Client: My target is a bacterial transcriptional regulator of the ArsR family. What is the site like?

Target sequence: MSRPAAGGDIFQAIADPTRRALLDRLRDGEQPVKQLAEPFAMSLPAISQHLQVLCEVGLVTQRREGRQRLYQLNPAPLKQVSEWVSHYEQFWQEKLAALGAYLENNRCSED

Starting minibinder, 91 residues: HPPAFSEEDQRIKERGLASARAAELIQEAVAKIELYKDGKAEEISIDDVKELISKSEKQEAILRRIKDYTDAAIVKQAVRNLKILLKLLQQ

In silico complex, binder last:
């Protein structure tokens, strides 16, 4: 069974639209799972599993307050992802330009 | 009342999410084009390419709205490449 390392698969964690929507709801502050789940047609255990994935990569933290757990956004890993992507901006631009030229040449060559 | 994030924290979250989604879409685009370049066009679903174009166009709009113009330009180039790929696949 493969196991993602802590914080190692953050792209997979945020590629899911449900998880992105959960992060968007947490921008307004910490919330319990019942409040987070309200707009979703999903069970509370299903939403909790999504939150656990987000916790495993460090995007969400939880704390106990009385009888419930409150979930809070931790934006720091998103800053690292943004900075990581920014370090590769020139690489992506050059890669995509080269692939674009290849595709254009193939279209013209097939005449 | 849940405490609000600072303006900078909210900006960091929005940009981080948008950049991460953009990176995923760019990687998917590159992967599909490289399959074509490697002679494996039959492994590329035309419907998947169309969906990736749509998702990437939406992501470009998001990046422009938050003024991440560098990432938006990269996603735009990926969309242009995917549209050429789509035409080649439909020949």
């Amino acid at each position: 069974m493969s196991r993602p390392a802590a914080g190692g698969d953050i792209f997979q964690a945020i590629a899911d639209p449900t998880r992105r929507a959960l992060l968007d709801r947490l921008r307004d502050g910490e919330q319990p799972v019942k409040q987070l789940a309200e707009p979703f047609a999903m069970s509370l255990p299903a939403i909790s599993q999504h939150l656990q994935v987000l916790c495993e990569v460090g995007l969400v933290t939880q704390r106990r307050e009385g009888r419930q757990r409150l979930y809070q956004l931790n934006p720091a890993p998103l800053k690292q992802v943004s900075e990581w992507v920014s370090h590769y901006e020139q690489f992506w631009q050059e890669k995509l330009a080269a692939l674009g030229a290849y595709l254009e040449n193939n279209r013209c060559s097939e005449d | 009342h849940p405490p609000a994030f600072s303006e900078e924290d909210q900006r960091i979250k929005e940009r981080g999410l948008a950049s991460a989604r953009a990176a995923e879409l760019i990687q998917e685009a590159v992967a599909k084009i490289e399959l074509y370049k490697d002679g494996k066009a039959e492994e590329i679903s035309i419907d998947d390419v169309k969906e990736l174009i749509s998702k990437s166009e939406k992501q470009e709009a998001i990046l422009r709205r938050i003024k991440d113009y560098t990432d938006a330009a990269i996603v735009k180039q990926a969309v242009r490449n995917l549209k050429i790929l789509l035409k080649l696949l439909q020949q």

Consultant: The site is mostly helical, drawing on the target's N-terminal region up to R27 and the stretch from L73 to E110. Every structure and binding outcome here is computed, not measured.

Client: Tell me if the binder swap P3H compromises binding.

Consultant: No, predicted binding is about the same. Position 3 lies in the binder's opening loop. Neither version docks convincingly, so the start remains the current lead.

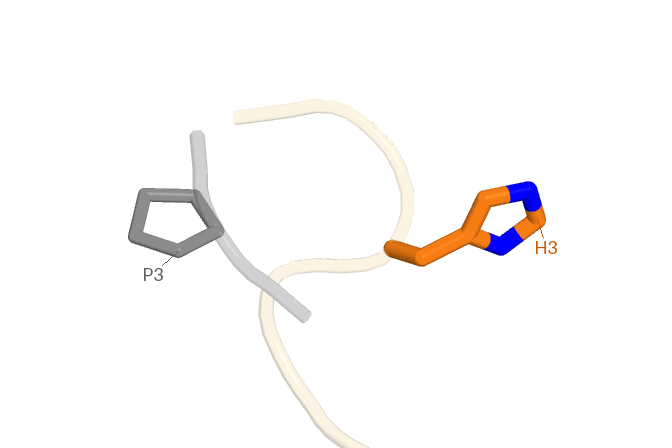
P3H with the binders overlaid and no target residue nearby; close-ups show old side chains gray, new ones orange and target residues blue. Dashes in these pictures mark polar contacts in a single prediction; the discussion ignores those that don't recur across predictions.

Client: Could you check whether D9H with I12Y gives the target a stronger partner?

Consultant: No, an equivalent one in the prediction, so neither swap stays. Both sit in binder helix 1, and the binder's placement remains uncertain.

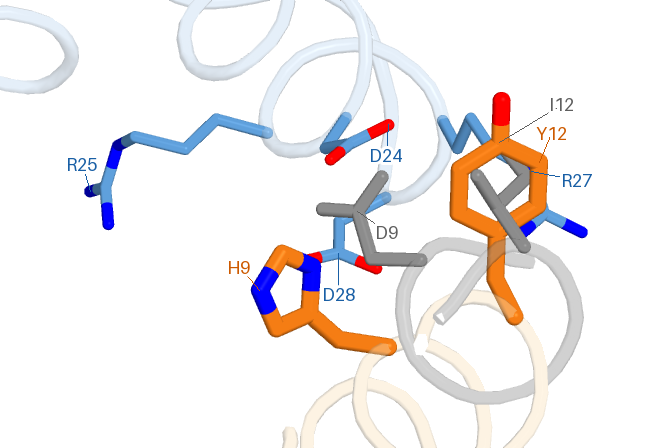
D9H and I12Y, overlaid, with target D24, R25, R27 and D28.

Client: Is R21E predicted to improve on the current lead?

Consultant: No, it is roughly equal and is set aside. It reverses a charge in helix 1, but there is no reliable pose to read contacts from.

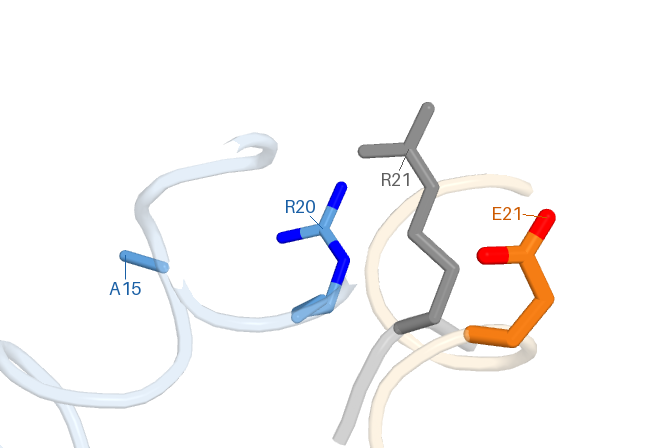
R21E with target A15 and R20.

Client: Does the binder bind better with P3A?

Consultant: No, about the same, as modelled. Removing the loop's rigid proline leaves the docking unresolved.

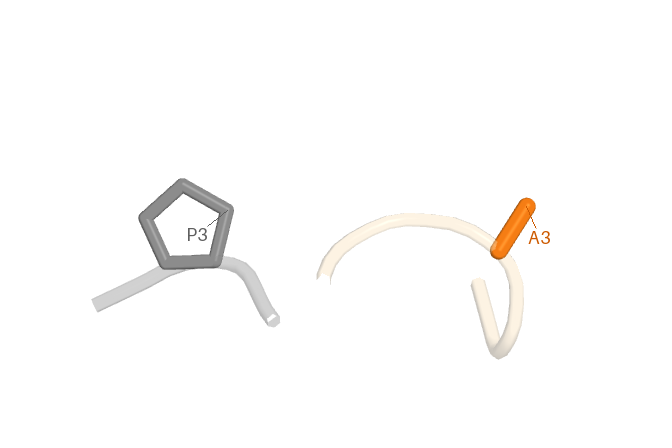
P3A, overlaid, with no target residue close enough to draw.

Client: Do F5E and S54E make it stickier?

Consultant: No, it is predicted to be about equally sticky. Adding acids to the opening loop and helix 2 still yields no dependable pose.

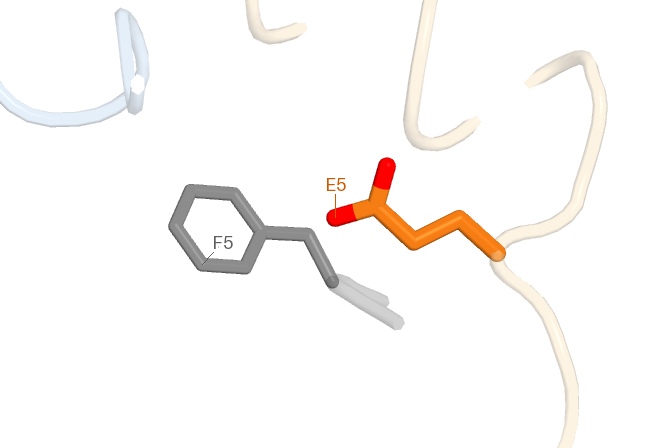
F5E, overlaid, with no target residue in range.

Client: Would I74R with L85Y be a gain or a loss?

Consultant: A predicted loss. Two aliphatic side chains in helix 3 give way to larger, more polar ones. That might disturb packing, but neither complex is certain enough to tell.

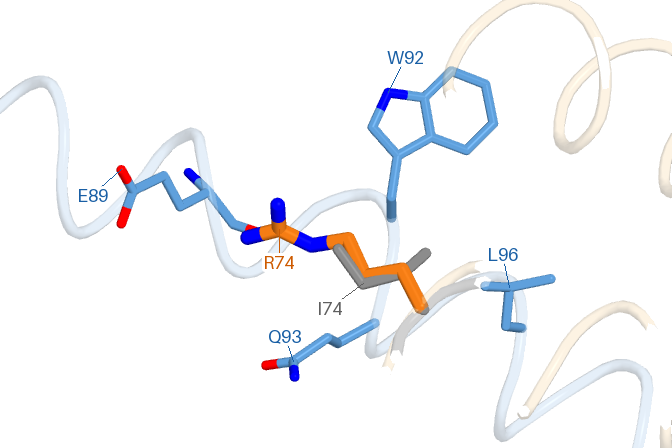
I74R, overlaid, with target E89, W92, Q93 and L96.

Client: Tell me if I84S compromises binding.

Consultant: No, the prediction hardly moves. Helix 3 trades a hydrophobic side chain for a small polar one, with the placement still unsettled.

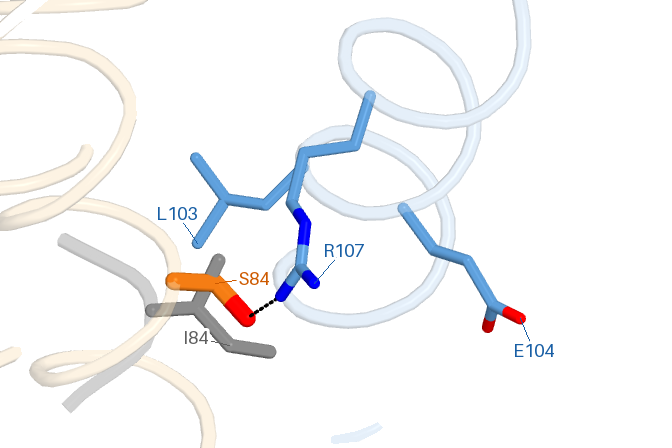
I84S with target L103, E104 and R107.

Client: Does D9N give the target a stronger partner?

Consultant: No, an equivalent one is expected. Neutralizing this helix 1 acid brings no clear pose, and the start is still the current lead.

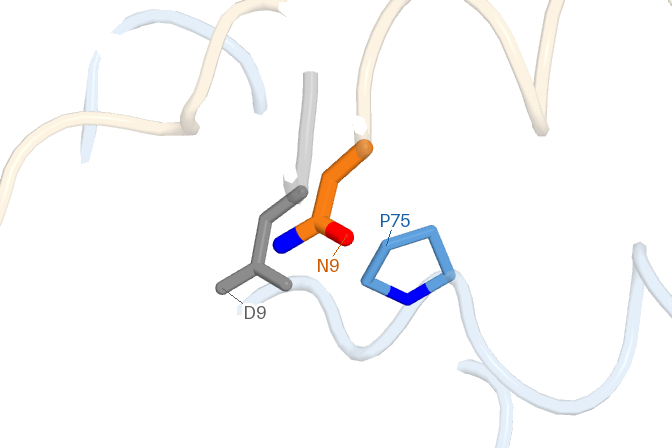
D9N with target P75.

Client: Is the K13V variant predicted to be an improvement?

Consultant: Yes, a large one, and it becomes the current lead. The binder now takes a definite pose, with V13 in helix 1 resting against target R27, L73 and P75. I infer that a compact hydrophobic side chain suits this largely nonpolar patch, where lysine's charge would be costly to bury.

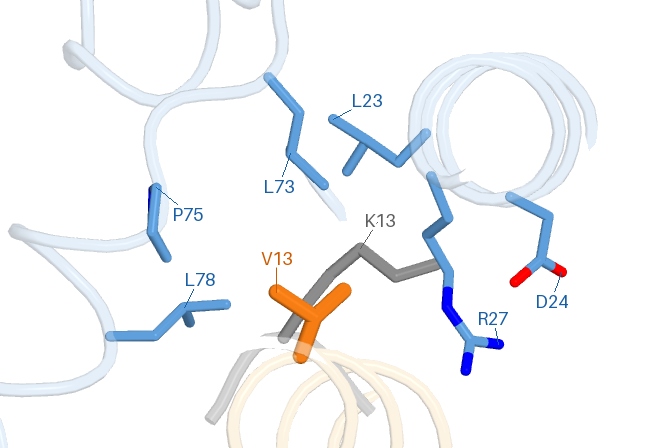
K13V with target L23, D24, R27, L73, P75 and L78.

Client: Does it bind better with D9P?

Consultant: No, worse by prediction, so D9 stays. That aspartate touches target P75 and forms a salt bridge with target K79, while proline meets target R27 instead. Binder F5 also loses target R27 and L73, and binder Q10 loses its hydrogen bond to that arginine. Proline lacks a backbone NH, so it may distort helix 1 besides removing the charge pair.

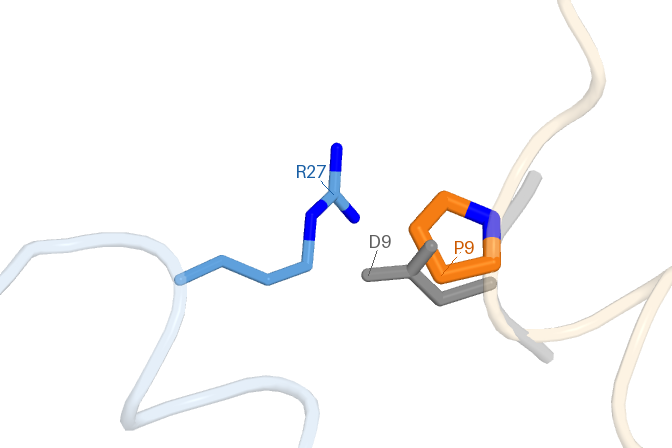
D9P, overlaid, with target R27.

Client: Does G16L make it stickier?

Consultant: No, about equally sticky in the model, so glycine stays. In helix 1, G16 only grazes target I14 and L78, whereas leucine lies against target F11, I14 and V81. The contacts don't explain why this added packing earns nothing.

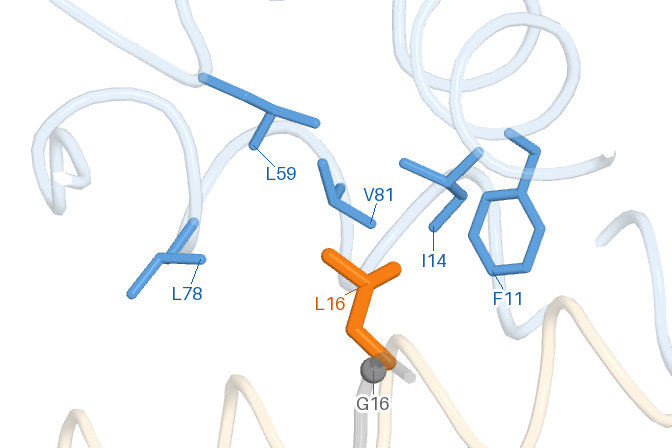
G16L with target F11, I14, L59, L78 and V81.

Client: Would E14D be a gain or a loss?

Consultant: A predicted gain, and it joins the current lead. The helix 1 glutamate merely brushes target R27, but aspartate forms a salt bridge with it. The charge is unchanged, so the shorter side chain probably positions it better. Binder I12 also gains target P75, and binder L17 trades target D24 for L78.

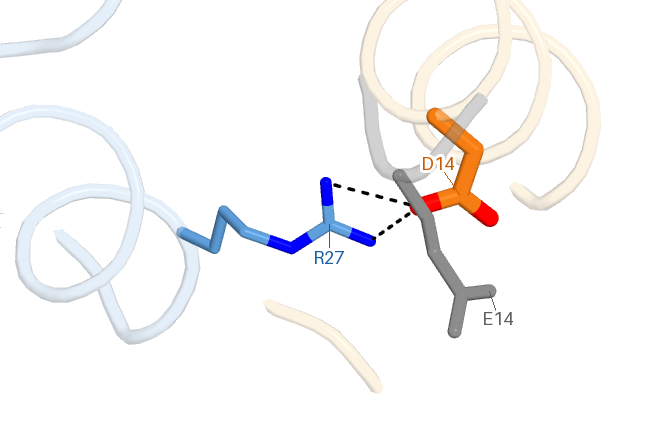
E14D with target R27.

Client: Tell me if Y36F with I84L compromises binding.

Consultant: No, predicted binding is intact but no better, so neither is kept. Either ring at position 36 in helix 1 contacts target Y102 and L103, suggesting the hydroxyl is dispensable. In helix 3, L84 keeps target L103 and E104 but loses R107.

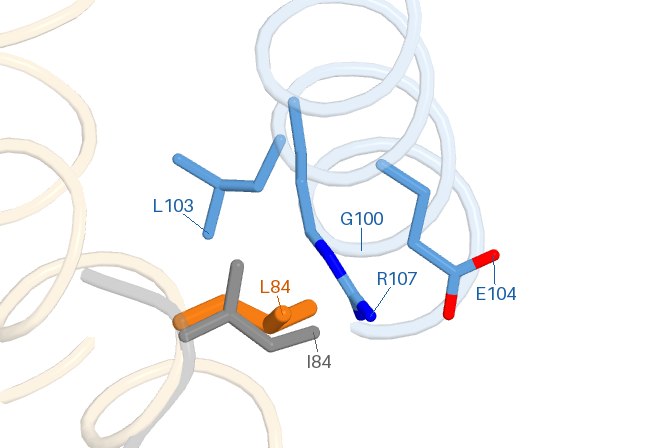
I84L with target G100, L103, E104 and R107.

Client: Could you check whether L88Y makes a stronger partner?

Consultant: It makes an equivalent one, as computed, and isn't kept. L88 in helix 3 touches target R107. Tyrosine spreads over target L103, N106 and R107, hydrogen bonding to the backbone of L103 and R107. Losses elsewhere, including the salt bridge from binder E24 to target R20, may offset that.

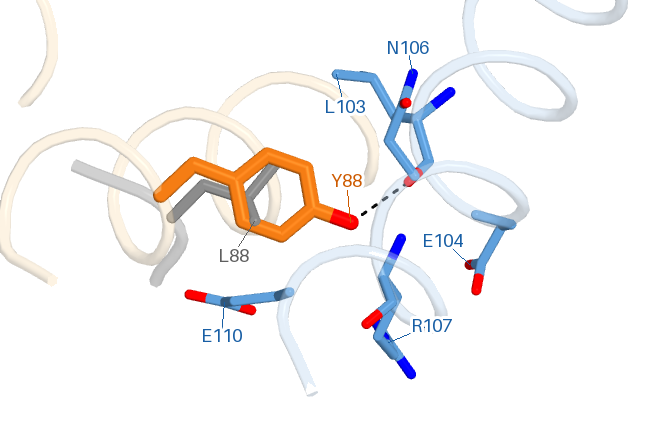
L88Y with target L103, E104, N106, R107 and E110.

Client: Is A4G with G16D predicted to be an improvement?

Consultant: No, a large step backward, and both are dropped. Position 4, in the opening loop, has no lasting hold on the target either way. G16 sits lightly against target L78, V81 and S82, while aspartate presses on L78 and hydrogen bonds to S82. Binder I12 loses target P75 and L78, and binder Q10 loses its hydrogen bond to target R27. Burying a charge beside hydrophobic residues is the likelier cause, though this round doesn't separate the swaps.

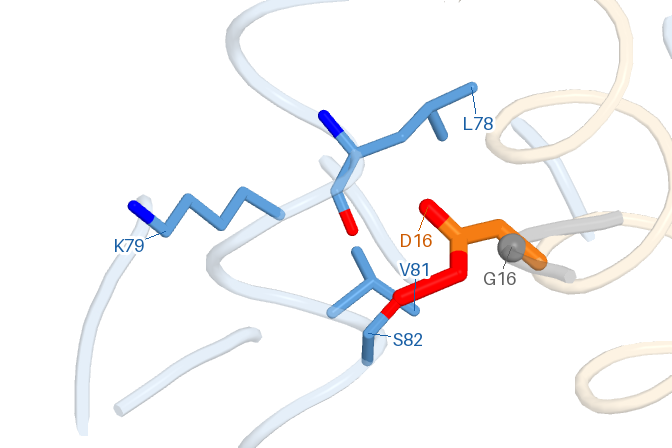
G16D with target L78, K79, V81 and S82.

Client: Does the binder bind better with R21E and K87E?

Consultant: Yes, better in the prediction, and both carry forward. Binder R21 sits near the like-charged target R20, and E21 turns that into a salt bridge, although binder E24 loses its own bridge there. In helix 3, K87 has no steady partner, while E87 pairs with target R107. Either swap could be responsible. R21E alone makes no difference in the third round, perhaps because a charge pair needs a settled pose.

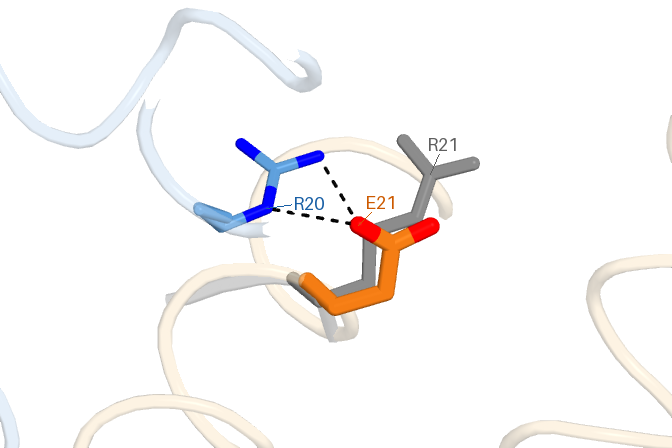
R21E with target R20.

Client: Does G16A make it stickier?

Consultant: No, less sticky as modelled, so glycine stays. Alanine makes firmer contact with target L78 and V81, which glycine only skims, but binder V13 loses target L73 and P75. The methyl group may nudge helix 1 off that patch. Size alone can't be the explanation, since the larger leucine is tolerated in an earlier lead.

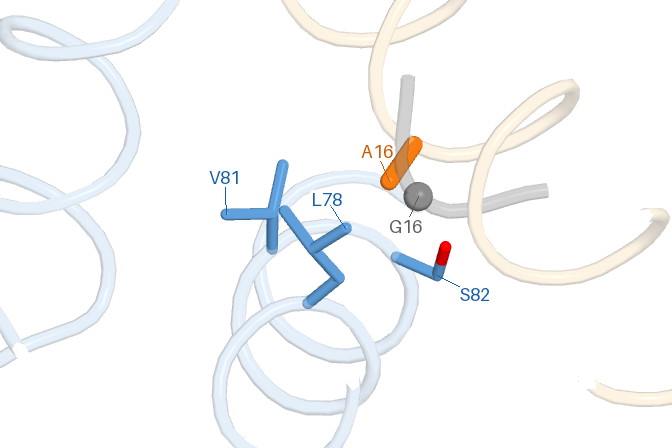
G16A with target L78, V81 and S82.

Client: Would D71K with L88W be a gain or a loss?

Consultant: A computed gain, and both helix 3 swaps enter the current lead. Binder D71 lies next to another acid, target E89. Lysine forms a salt bridge with it instead, hydrogen bonds to target S86 and leans on target V85. At position 88, tryptophan keeps leucine's contacts with target N106 and R107 and extends to E110. Relieved repulsion, broader packing or both may account for the gain.

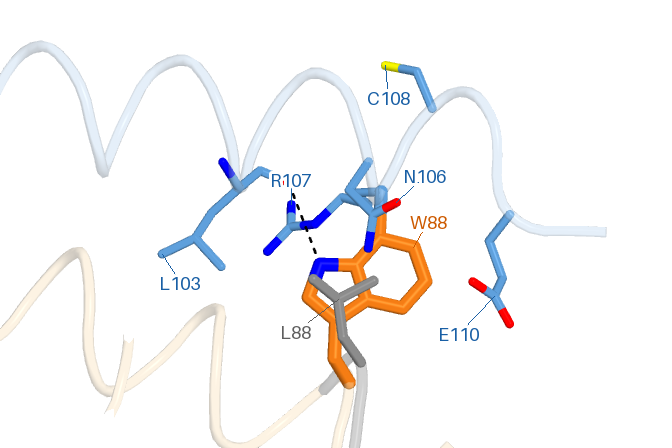
L88W with target L103, N106, R107, C108 and E110.

Client: Tell me if I26L with L85M compromises binding.

Consultant: No, predicted binding holds level, and neither is adopted. Isoleucine and leucine at position 26 in helix 1 both rest on target W92. In helix 3, methionine settles against target L103, which L85 scarcely reaches. Gains and losses elsewhere seem to cancel: binder V30, for instance, picks up target W92 but gives up L96.

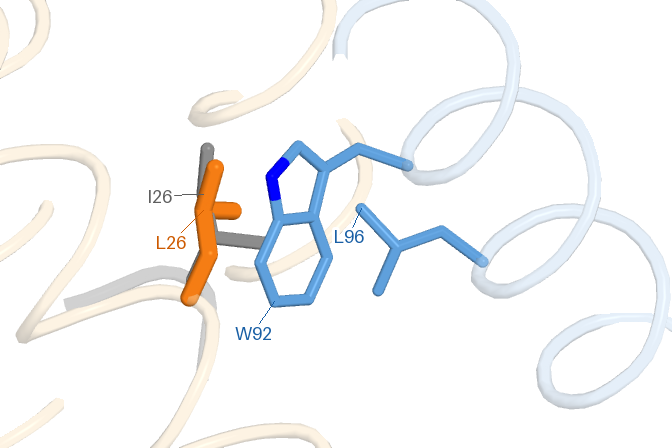
I26L with target W92 and L96.

Client: Which design comes out best overall?

Consultant: The one carrying K13V, E14D, R21E, D71K, K87E and L88W. It is predicted to bind far better than the start, with a confidently placed interface.

Final sequence: HPPAFSEEDQRIVDRGLASAEAAELIQEAVAKIELYKDGKAEEISIDDVKELISKSEKQEAILRRIKDYTKAAIVKQAVRNLKILLEWLQQ

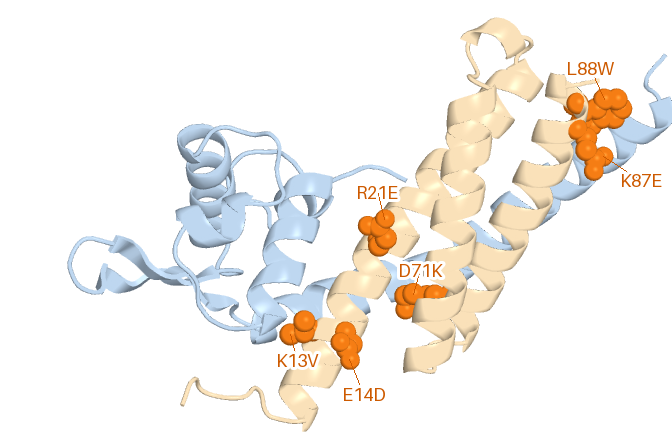
The whole final complex, with the target pale blue, the binder pale orange and side chains that differ from the start as orange spheres.

Client: So what does this target want from a binder?

Consultant: The predictions favor a long hydrophobic face on helices 1 and 3, edged with complementary charges. The clearest preference is for a compact nonpolar side chain at binder position 13, against target R27, L73, P75 and L78. Binder F5, I12 and L17 surround it, and I26, V30, I33, Y36, A78 and I84 continue the face along the target helix bearing W92, L96, L99 and L103.

Among the charges, they favor a short acid at binder position 14 for target R27. They also favor acids at 21 and 87 for target R20 and R107, lysine at 71 for target E89, and tryptophan at 88 over target N106, R107 and E110, though those gains come only from paired swaps.

Glycine remains the choice at 16, where leucine is no better and alanine is worse. The predictions argue against lysine at 13 and proline at 9 and, with the caution due to paired swaps, against aspartate at 16, I74R together with L85Y, and like charges facing target R20 or E89.